Mutational analysis of a minibinder against a ParB/Sulfiredoxin domain-containing protein

The target is a ParB/Sulfiredoxin domain-containing protein from unclassified Candidatus Gastranaerophilales.

Target sequence: METTKDYERFKLLEFNRKGLDRKHINKIKDSISKNGYIGNPILVNDDFEIFDGQHRFTALKEMGLEIPYEVRNIAYDSIIDLNITQKKWAIEDYVNYYCEKDKNPNYTRLKRLCNELKCGCNLILIMGFRACINGDIRKKVKDGSLSFKMEEELKVNQFYKNFMTIAQNLKMKPATKMCSALADLSTRRGFNWTIMINKTSKYPTLAYNCRTQEEFIVMLKNIYNFNTRLAENRI

Starting minibinder sequence: MKEFDKEKYKGEAGKVKASEVADKKSFYKLIDKKLEEGDSPFWQAVYDAVKYYNVELGNESAVDEIANWLKSQ

Predicted structure:
């Protein structure tokens, strides 16, 4: 087992880089601070590509500590196979799985709406739950416990109709972040879809290009409140 | 086809418990339950009518009228 501080020699594989979790790294750093490094060596191939220990490597590097490592000559296909078993499914993969495996009516309804409205599952979920997809929704999708009933379907269809009208009024692409912004606004006290539609029809020149959900919220809120005399009618 | 045909389905309506349609949330739950239990022309027609009135017309009163009719049978 050898050690080095030559951090630039080590290479993180693309799919390992995407799997790095800041909370896990911080936890390892805290442990090292308290107990010293007691972990196994970082495993690399002859090209110094890390195939085991990417979180531990990142923690040691950030702390300026020596990297204990071991060179093992394994085939590149073995590295890929090791990491494929940890591939994260997208929401669509879980939807397809539960539709096929157990004919789950919640997922069948979700998939049918995606097809009918020609929207991705993420967009349908935002519209049905009137919120950005959070960890709780994502967990329910993954474990098969998602509840997506007639109430959610009606919310999707109503939202979609209003959202497409607003996007058309503003001559804007019906982007995911615009959808999420409307979902946020739609849950605010006093929000009225008819007012939003009428204001975007009357004042489309108040619209501007937005990149983030927060920018869309500000823009749409400004249009909603424009020429609203009573403060109680503002959102 | 767009209007709900009460006369056609009067016999089916008599099987509905008033407590199951006491509010909109209960009504929607009943529709979901009945459609999941199997093929039902009646419950499919109820579903289609609620969707049409709620979404296409934005007419919650018309949805309430279906629920109230079921309650009264």
């Amino acid at each position: 087992m050898e050690t080095t501080k030559d951090y630039e020699r080590f290479k993180l594989l693309e799919f390992n880089r995407k799997g790095l979790d800041r909370k896990h790294i911080n936890k390892i750093k805290d442990s090292i601070s308290k107990n010293g490094y007691i972990g196994n060596p970082i495993l690399v191939n002859d090209d110094f590509e890390i195939f085991d220990g990417q979180h531990r490597f990142t923690a040691l590097k950030e702390m300026g500590l020596e990297i204990p490592y071991e060179v093992r000559n394994i085939a590149y296909d073995s590295i890929i196979d090791l990491n494929i078993t940890q591939k994260k499914w997208a929401i669509e993969d879980y939807v397809n799985y539960y539709c096929e495996k157990d004919k789950n009516p919640n997922y069948t309804r979700l998939k049918r709406l995606c097809n009918e409205l020609k929207c991705g599952c993420n967009l349908i979920l935002i519209m049905g739950f009137r919120a950005c997809i959070n960890g709780d929704i994502r967990k329910k999708v993954k474990d098969g416990s998602l509840s997506f009933k007639m109430e959610e379907e009606l919310k999707v269809n109503q939202f979609y109709k209003n959202f497409m009208t607003i996007a058309q009024n503003l001559k804007m692409k019906p982007a995911t972040k615009m959808c999420s912004a409307l979902a946020d606004l739609s849950t605010r006290r006093g929000f009225n879809w008819t007012i939003m539609i009428n204001k975007t029809s009357k004042y489309p020149t108040l619209a501007y290009n937005c990149r983030t959900q927060e920018e869309f919220i500000v823009m749409l809120k400004n249009i909603y409140n424009f020429n609203t005399r009573l403060a109680e009618n503002r959102i | 086809m767009k209007e709900f045909d009460k006369e056609k389905y009067k016999g089916e309506a008599g099987k509905v418990k008033a407590s199951e349609v006491a509010d909109k949330k209960s009504f929607y739950k009943l529709i979901d339950k009945k459609l999941e239990e199997g093929d039902s022309p009646f419950w499919q027609a109820v579903y289609d009518a609620v969707k049409y009135y709620n979404v296409e017309l934005g007419n919650e009163s018309a949805v309430d009228e279906i629920a109230n009719w079921l309650k009264s049978q």

All structures and effects described here are predictions, and none rests on a binding measurement.

The first step applies E36Q/Y47F to the starting design, the initial incumbent, and the modelled interface deteriorates sharply. In helix 2 of the binder, E36 lies against target P105 and forms a salt bridge with target K149, while Y47 in helix 3 rests on target M150 and hydrogen-bonds to target E153. The mutations remove a charge and a hydroxyl group, and the variant cannot be placed reliably. Either loss could be responsible.

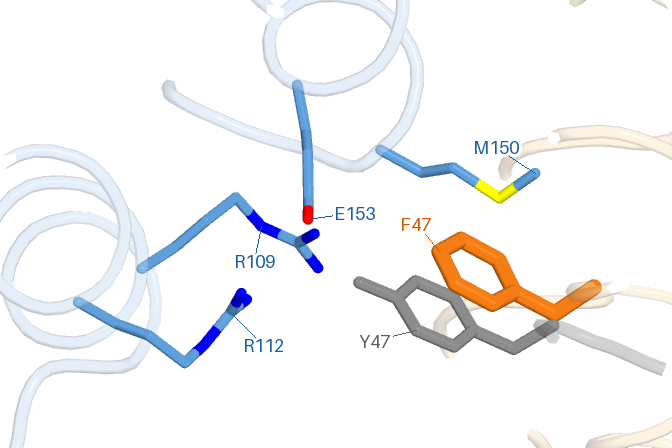
Y47F beside target R109, R112, M150 and E153, with the old side chain in gray, the new one in orange and target residues in blue. Throughout, dashed lines are the polar contacts of just the one model drawn; the discussion ignores those that don't recur across predictions.

Q44W/A62K is predicted to be harmless but brings no clear gain, so the starting design stays. Neither Q44 in helix 3 nor A62 in helix 4 has a persistent contact with the target. The new tryptophan only grazes target R112, and the lysine finds no partner. Binder K51 also ceases to sit near the like charge of R112.

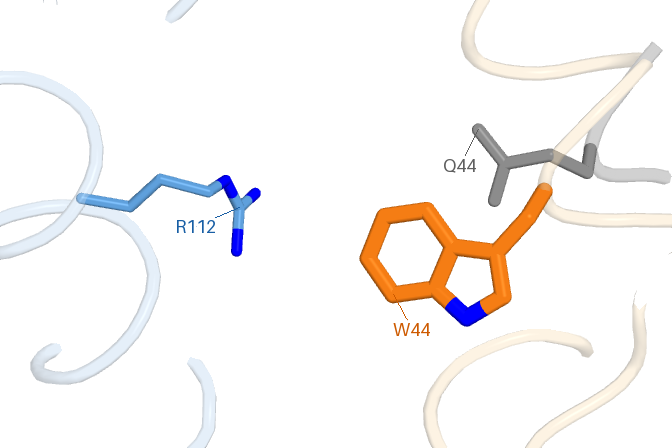
Q44W with target R112.

Taken alone, Q44W is predicted to diminish binding and is set aside. The tryptophan, like the glutamine before it, makes no lasting contact with the target, so the contacts do not explain the decline.

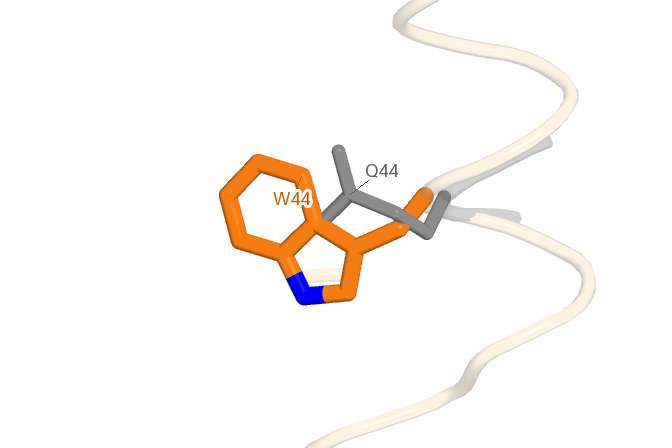
Q44W, with no target residue near enough to be drawn.

With K25P/Y28P in helix 2, the modelled interface deteriorates severely. Binder K25 merely brushes target E151, but Y28 lies across target M150, E151 and L154. The variant has no dependable binding mode. Proline lacks the amide hydrogen that a helix needs, so distortion of helix 2 may compound the loss of the aromatic ring.

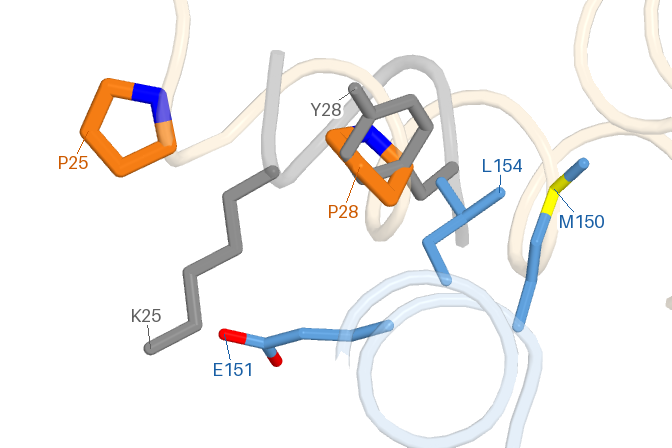
Y28P and K25P with target M150, E151 and L154.

I31E, also in helix 2, is predicted to be very harmful. The binder's isoleucine makes a nonpolar contact with target M150, and with glutamate in its place the complex becomes uncertain. A likely reason is the cost of burying a carboxylate beside the methionine, close to acidic target residues such as E151 and E153.

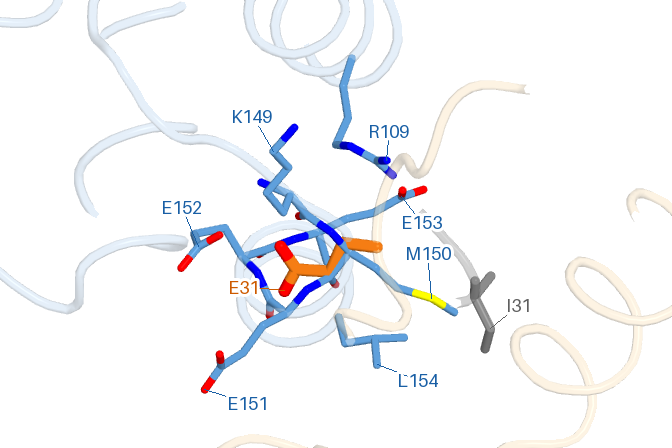
I31E, laid onto the earlier design's pose, with target R109 and K149 through L154.

The modelled interface deteriorates under K51G. From helix 3, binder K51 forms a salt bridge with target E153 and leans on target L154, although it also lies near the positive charge of target R112. Glycine offers neither charge nor packing surface and tends to loosen helices, which may be why no trustworthy arrangement emerges.

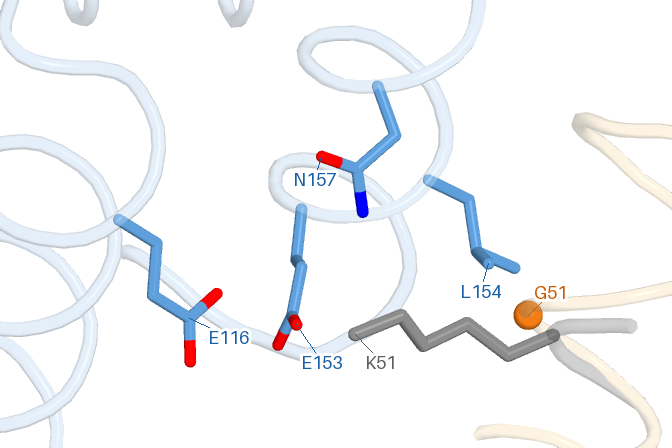
K51G with target E116, E153, L154 and N157.

The next step, D32E, is predicted to diminish binding. Binder D32, in helix 2, forms a salt bridge with target R109, touches target M150 and accepts a hydrogen bond from that residue's backbone. Glutamate keeps the charge, yet leaves the binder's position in doubt. Its extra methylene probably makes it harder to satisfy both the arginine and the backbone.

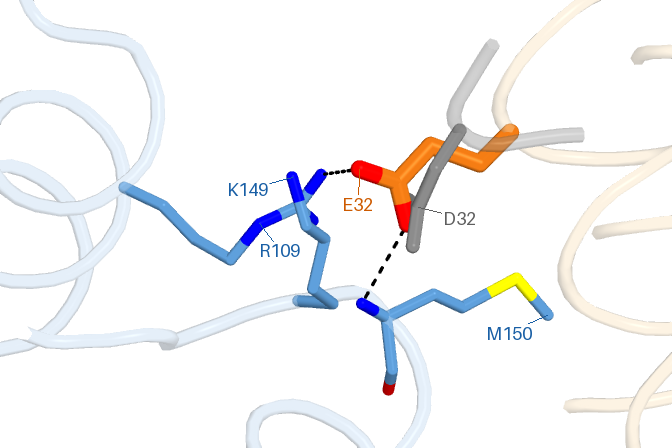
D32E with target R109, K149 and M150.

E36D is predicted to be harmful, and the variant does not settle convincingly on the target. Aspartate retains the charge of binder E36 but may be too short to reach target K149 while resting on target P105. It is also less favorable in a helix.

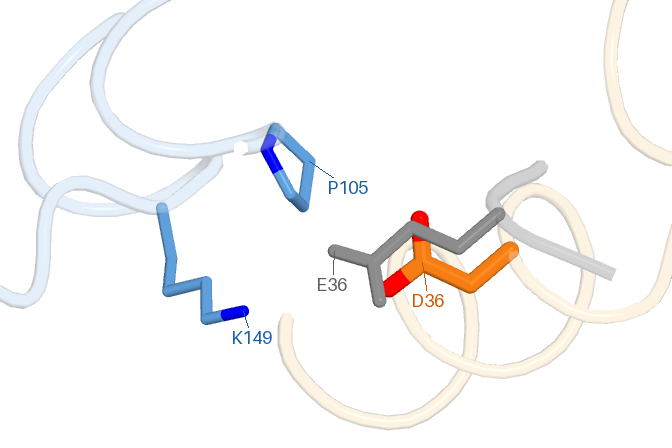
E36D with target P105 and K149.

Combining D32N/E36K makes the modelled interface deteriorate drastically, and no reliable complex results. The binder loses the acid that pairs with target R109 and presents a positive charge where it previously paired with target K149. Poor charge complementarity is a plausible cause, though the share of each mutation is unknown.

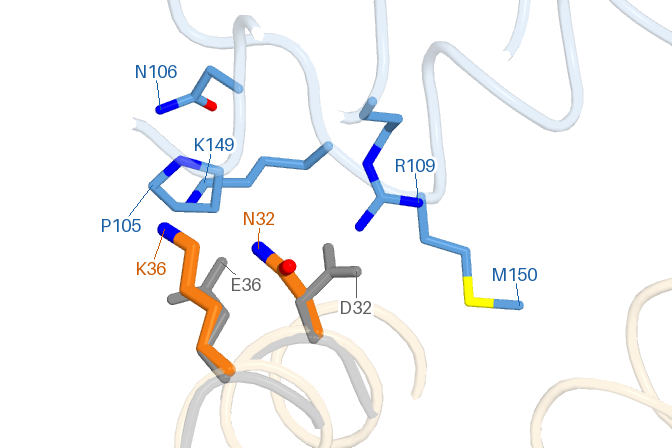
D32N and E36K, laid onto the earlier design's pose, with target P105, N106, R109, K149 and M150.

N54K/E56L, at the end of helix 3, is predicted to diminish binding. Binder N54 sits against target L154 and hydrogen-bonds to target Q158, while binder E56 shares a backbone hydrogen bond with target K161. The variant's placement is unresolved. Adding a lysine and removing an acid near K161 may be electrostatically unfavorable, but the two effects cannot be separated.

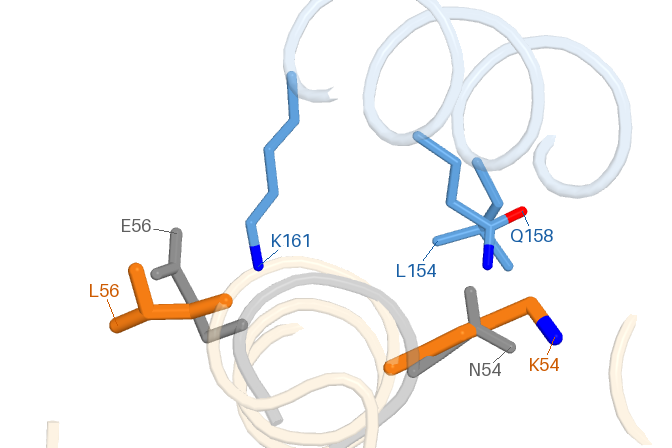
N54K and E56L with target L154, Q158 and K161.

For K25E/D32E, the prediction is a steep fall in binding, with no credible docking. The lengthened acid at binder position 32 is already unfavorable alone. The further decline suggests that K25E adds a penalty, perhaps by turning a glancing contact with target E151 into a repulsion. The starting design remains the incumbent.

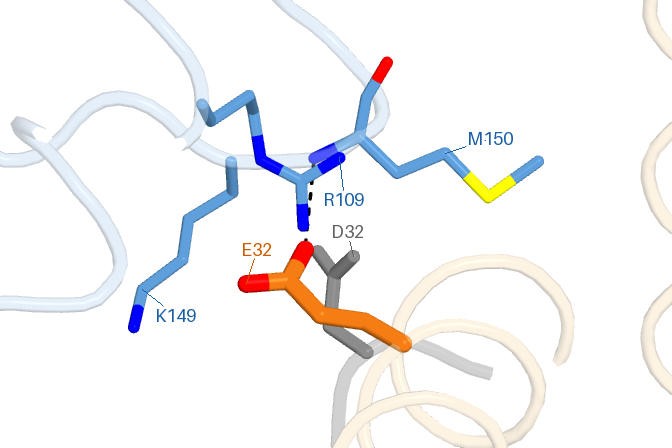
D32E with target R109, K149 and M150.

With Q44W/N54L the modelled interface improves, and this variant becomes the incumbent. Binder W44 now lies on target P105, T108, R109 and R112, where a broad indole ring suits the proline and the flat, charged ends of the arginines. Binder L54 gives up the hydrogen bond to target Q158 but keeps the contact with target L154, now leucine against leucine.

The rest of the binder adjusts. D48 gains a salt bridge with target R112, Y47 reaches target R109, and E36 exchanges its salt bridge with target K149 for a hydrogen bond to target N106. Binder I31 and D32 no longer pack against target M150. Since Q44W alone is unfavorable, the leucine may promote a fit in which the tryptophan can engage, but N54L is not tested by itself.

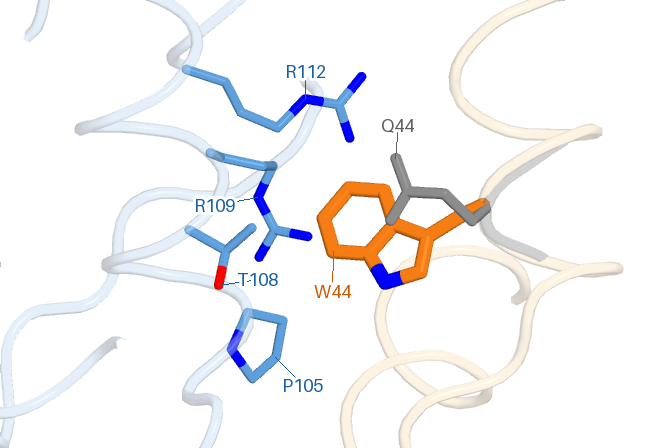
Q44W, with the old binder laid onto the new pose, beside target P105, T108, R109 and R112.

Applied to this incumbent, W44Q/L54P is predicted to be strongly harmful. Neither new residue holds a contact with the target. Binder D32 loses its contact with target K149 and its hydrogen bond to the M150 backbone, and binder E36 leaves target P105. Contacts from binder I31, Y47 and V50 to target M150, R112 and L154, respectively, appear but do not compensate. Proline may also disturb the end of helix 3.

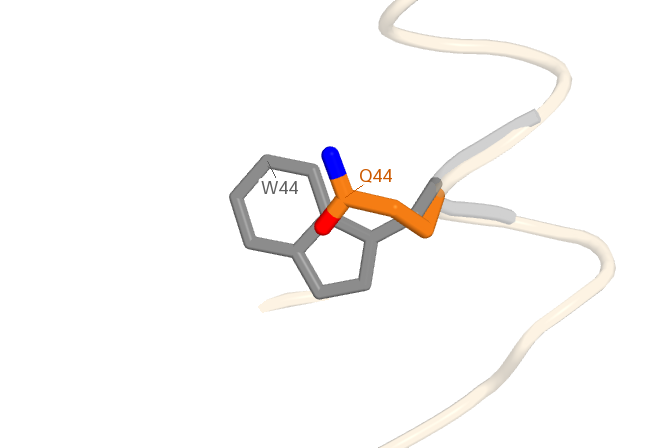
W44Q, with the old binder laid onto the new pose and no target residue near enough to be drawn.

D32R is predicted to diminish binding greatly. In the incumbent, binder D32 pairs with target R109, touches target K149 and accepts the hydrogen bond from the M150 backbone. Arginine cannot serve as that acceptor and brings a positive charge between two basic residues, which probably explains why the binder finds no convincing position.

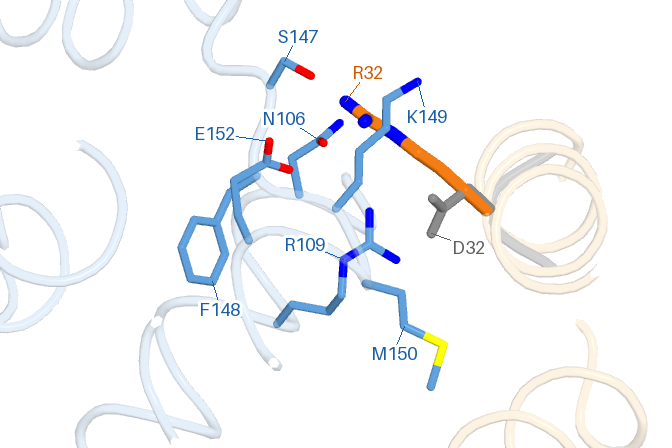
D32R, laid onto the earlier design's pose, with nearby target residues including N106, R109, K149 and M150.

The modelled interface deteriorates markedly with K25R/V50A, and the arrangement of the two chains becomes uncertain. Binder K25 has no regular partner in the incumbent, whereas V50 in helix 3 presses on target M150. Thinner nonpolar packing around the methionine is the likelier cause, although neither mutation is examined alone.

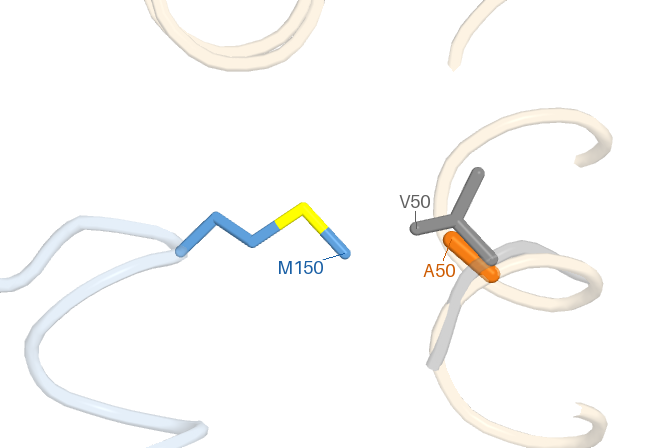
V50A, laid onto the earlier design's pose, with target M150.

S26A, in helix 2, leaves the modelled interface essentially unchanged and is not adopted. Neither serine nor alanine engages the target from this position, consistent with a site outside the binding surface.

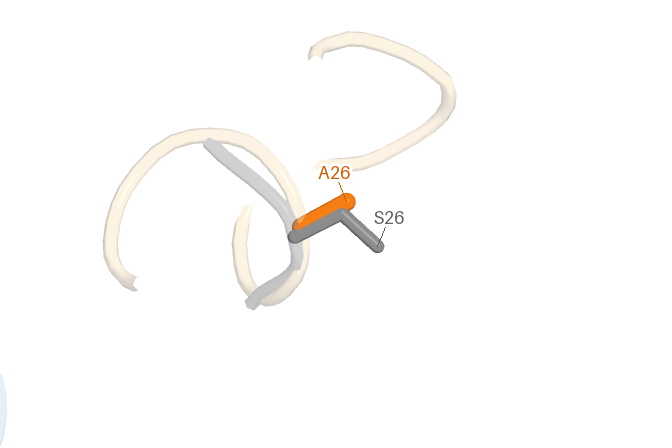
S26A, with no target residue near enough to be drawn.

A large loss of binding is predicted for D32Y, which yields no well-defined complex. Tyrosine cannot form the salt bridge with target R109, and its ring is probably too bulky for the place the binder's aspartate occupies beside target K149 and the M150 backbone.

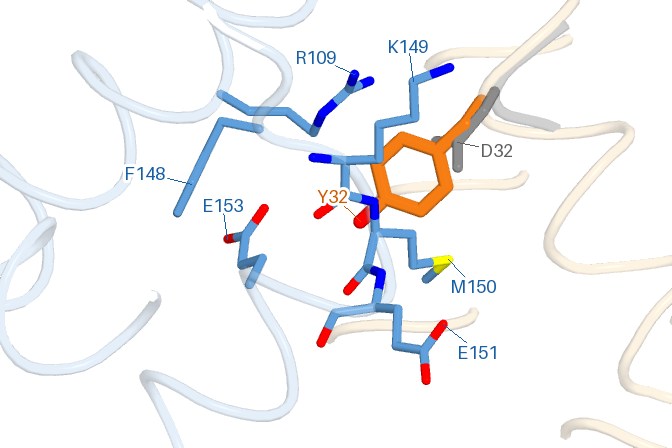
D32Y, laid onto the earlier design's pose, with nearby target residues including R109, K149, M150 and E153.

Y47A is predicted to boost binding and is carried into a new incumbent. Binder Y47 contacts target R109, M150 and E153 and hydrogen-bonds to E153, whereas alanine touches only M150. Meanwhile, binder D32 regains its packing on M150, and binder E36 trades target N106 for its earlier salt bridge with target K149. Removing the ring may let helix 2 seat more closely, apparently outweighing both the lost hydrogen bond and a new approach of binder D48 to the like charge of E153.

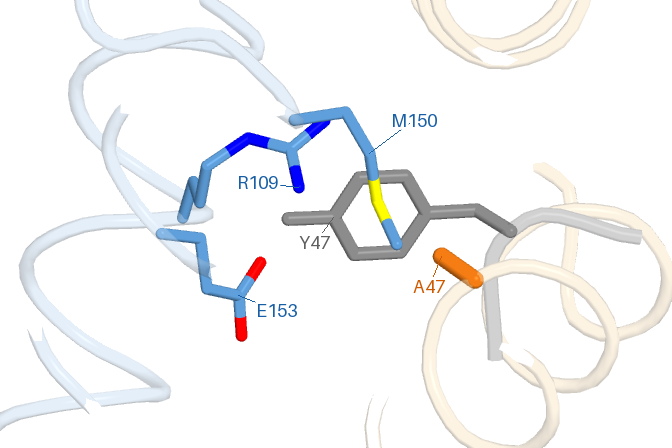
Y47A with target R109, M150 and E153.

The best design overall thus carries Q44W/Y47A/N54L. Its modelled interface is confidently placed and greatly improved over that of the starting design.

Final minibinder sequence: MKEFDKEKYKGEAGKVKASEVADKKSFYKLIDKKLEEGDSPFWWAVADAVKYYLVELGNESAVDEIANWLKSQ

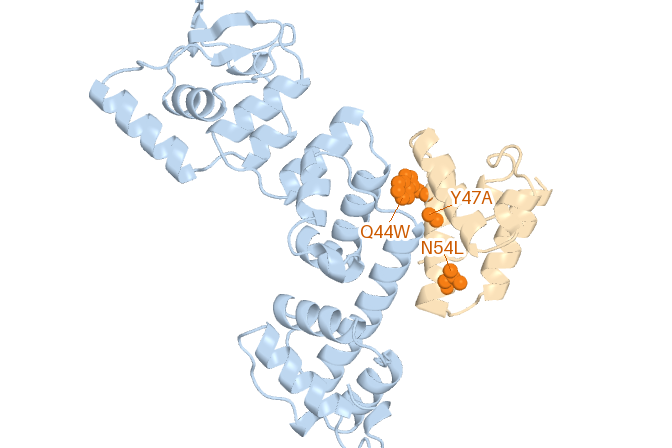
The final complex, with the target in pale blue, the binder in pale orange and the side chains that differ from the start as orange spheres.

For this target, the predictions favor a nonpolar core around M150 and L154, supplied by binder Y28, A47, V50 and L54, with binder V55 extending it to target N157 and Q158 and making a backbone hydrogen bond to target K161. A large aromatic residue at binder position 44 covers target T108, R109 and R112, but is helpful only in combination with leucine at 54. With that pair present, a small side chain at 47 is preferred to tyrosine.

Around this core, the predictions favor complementary charges of the proper length. Binder position 32 calls for aspartate, which meets both target R109 and the M150 backbone, and position 36 calls for glutamate to reach target K149. Binder D48 pairs with target R112, and binder K51 with target E116 and E153. The changes to avoid are a longer, bulkier or positive residue at 32, a shorter acid at 36, an acid at 31 and glycine at 51. Prolines in the contacting helices and a smaller side chain at 50 also appear unfavorable, although that evidence comes only from paired mutations.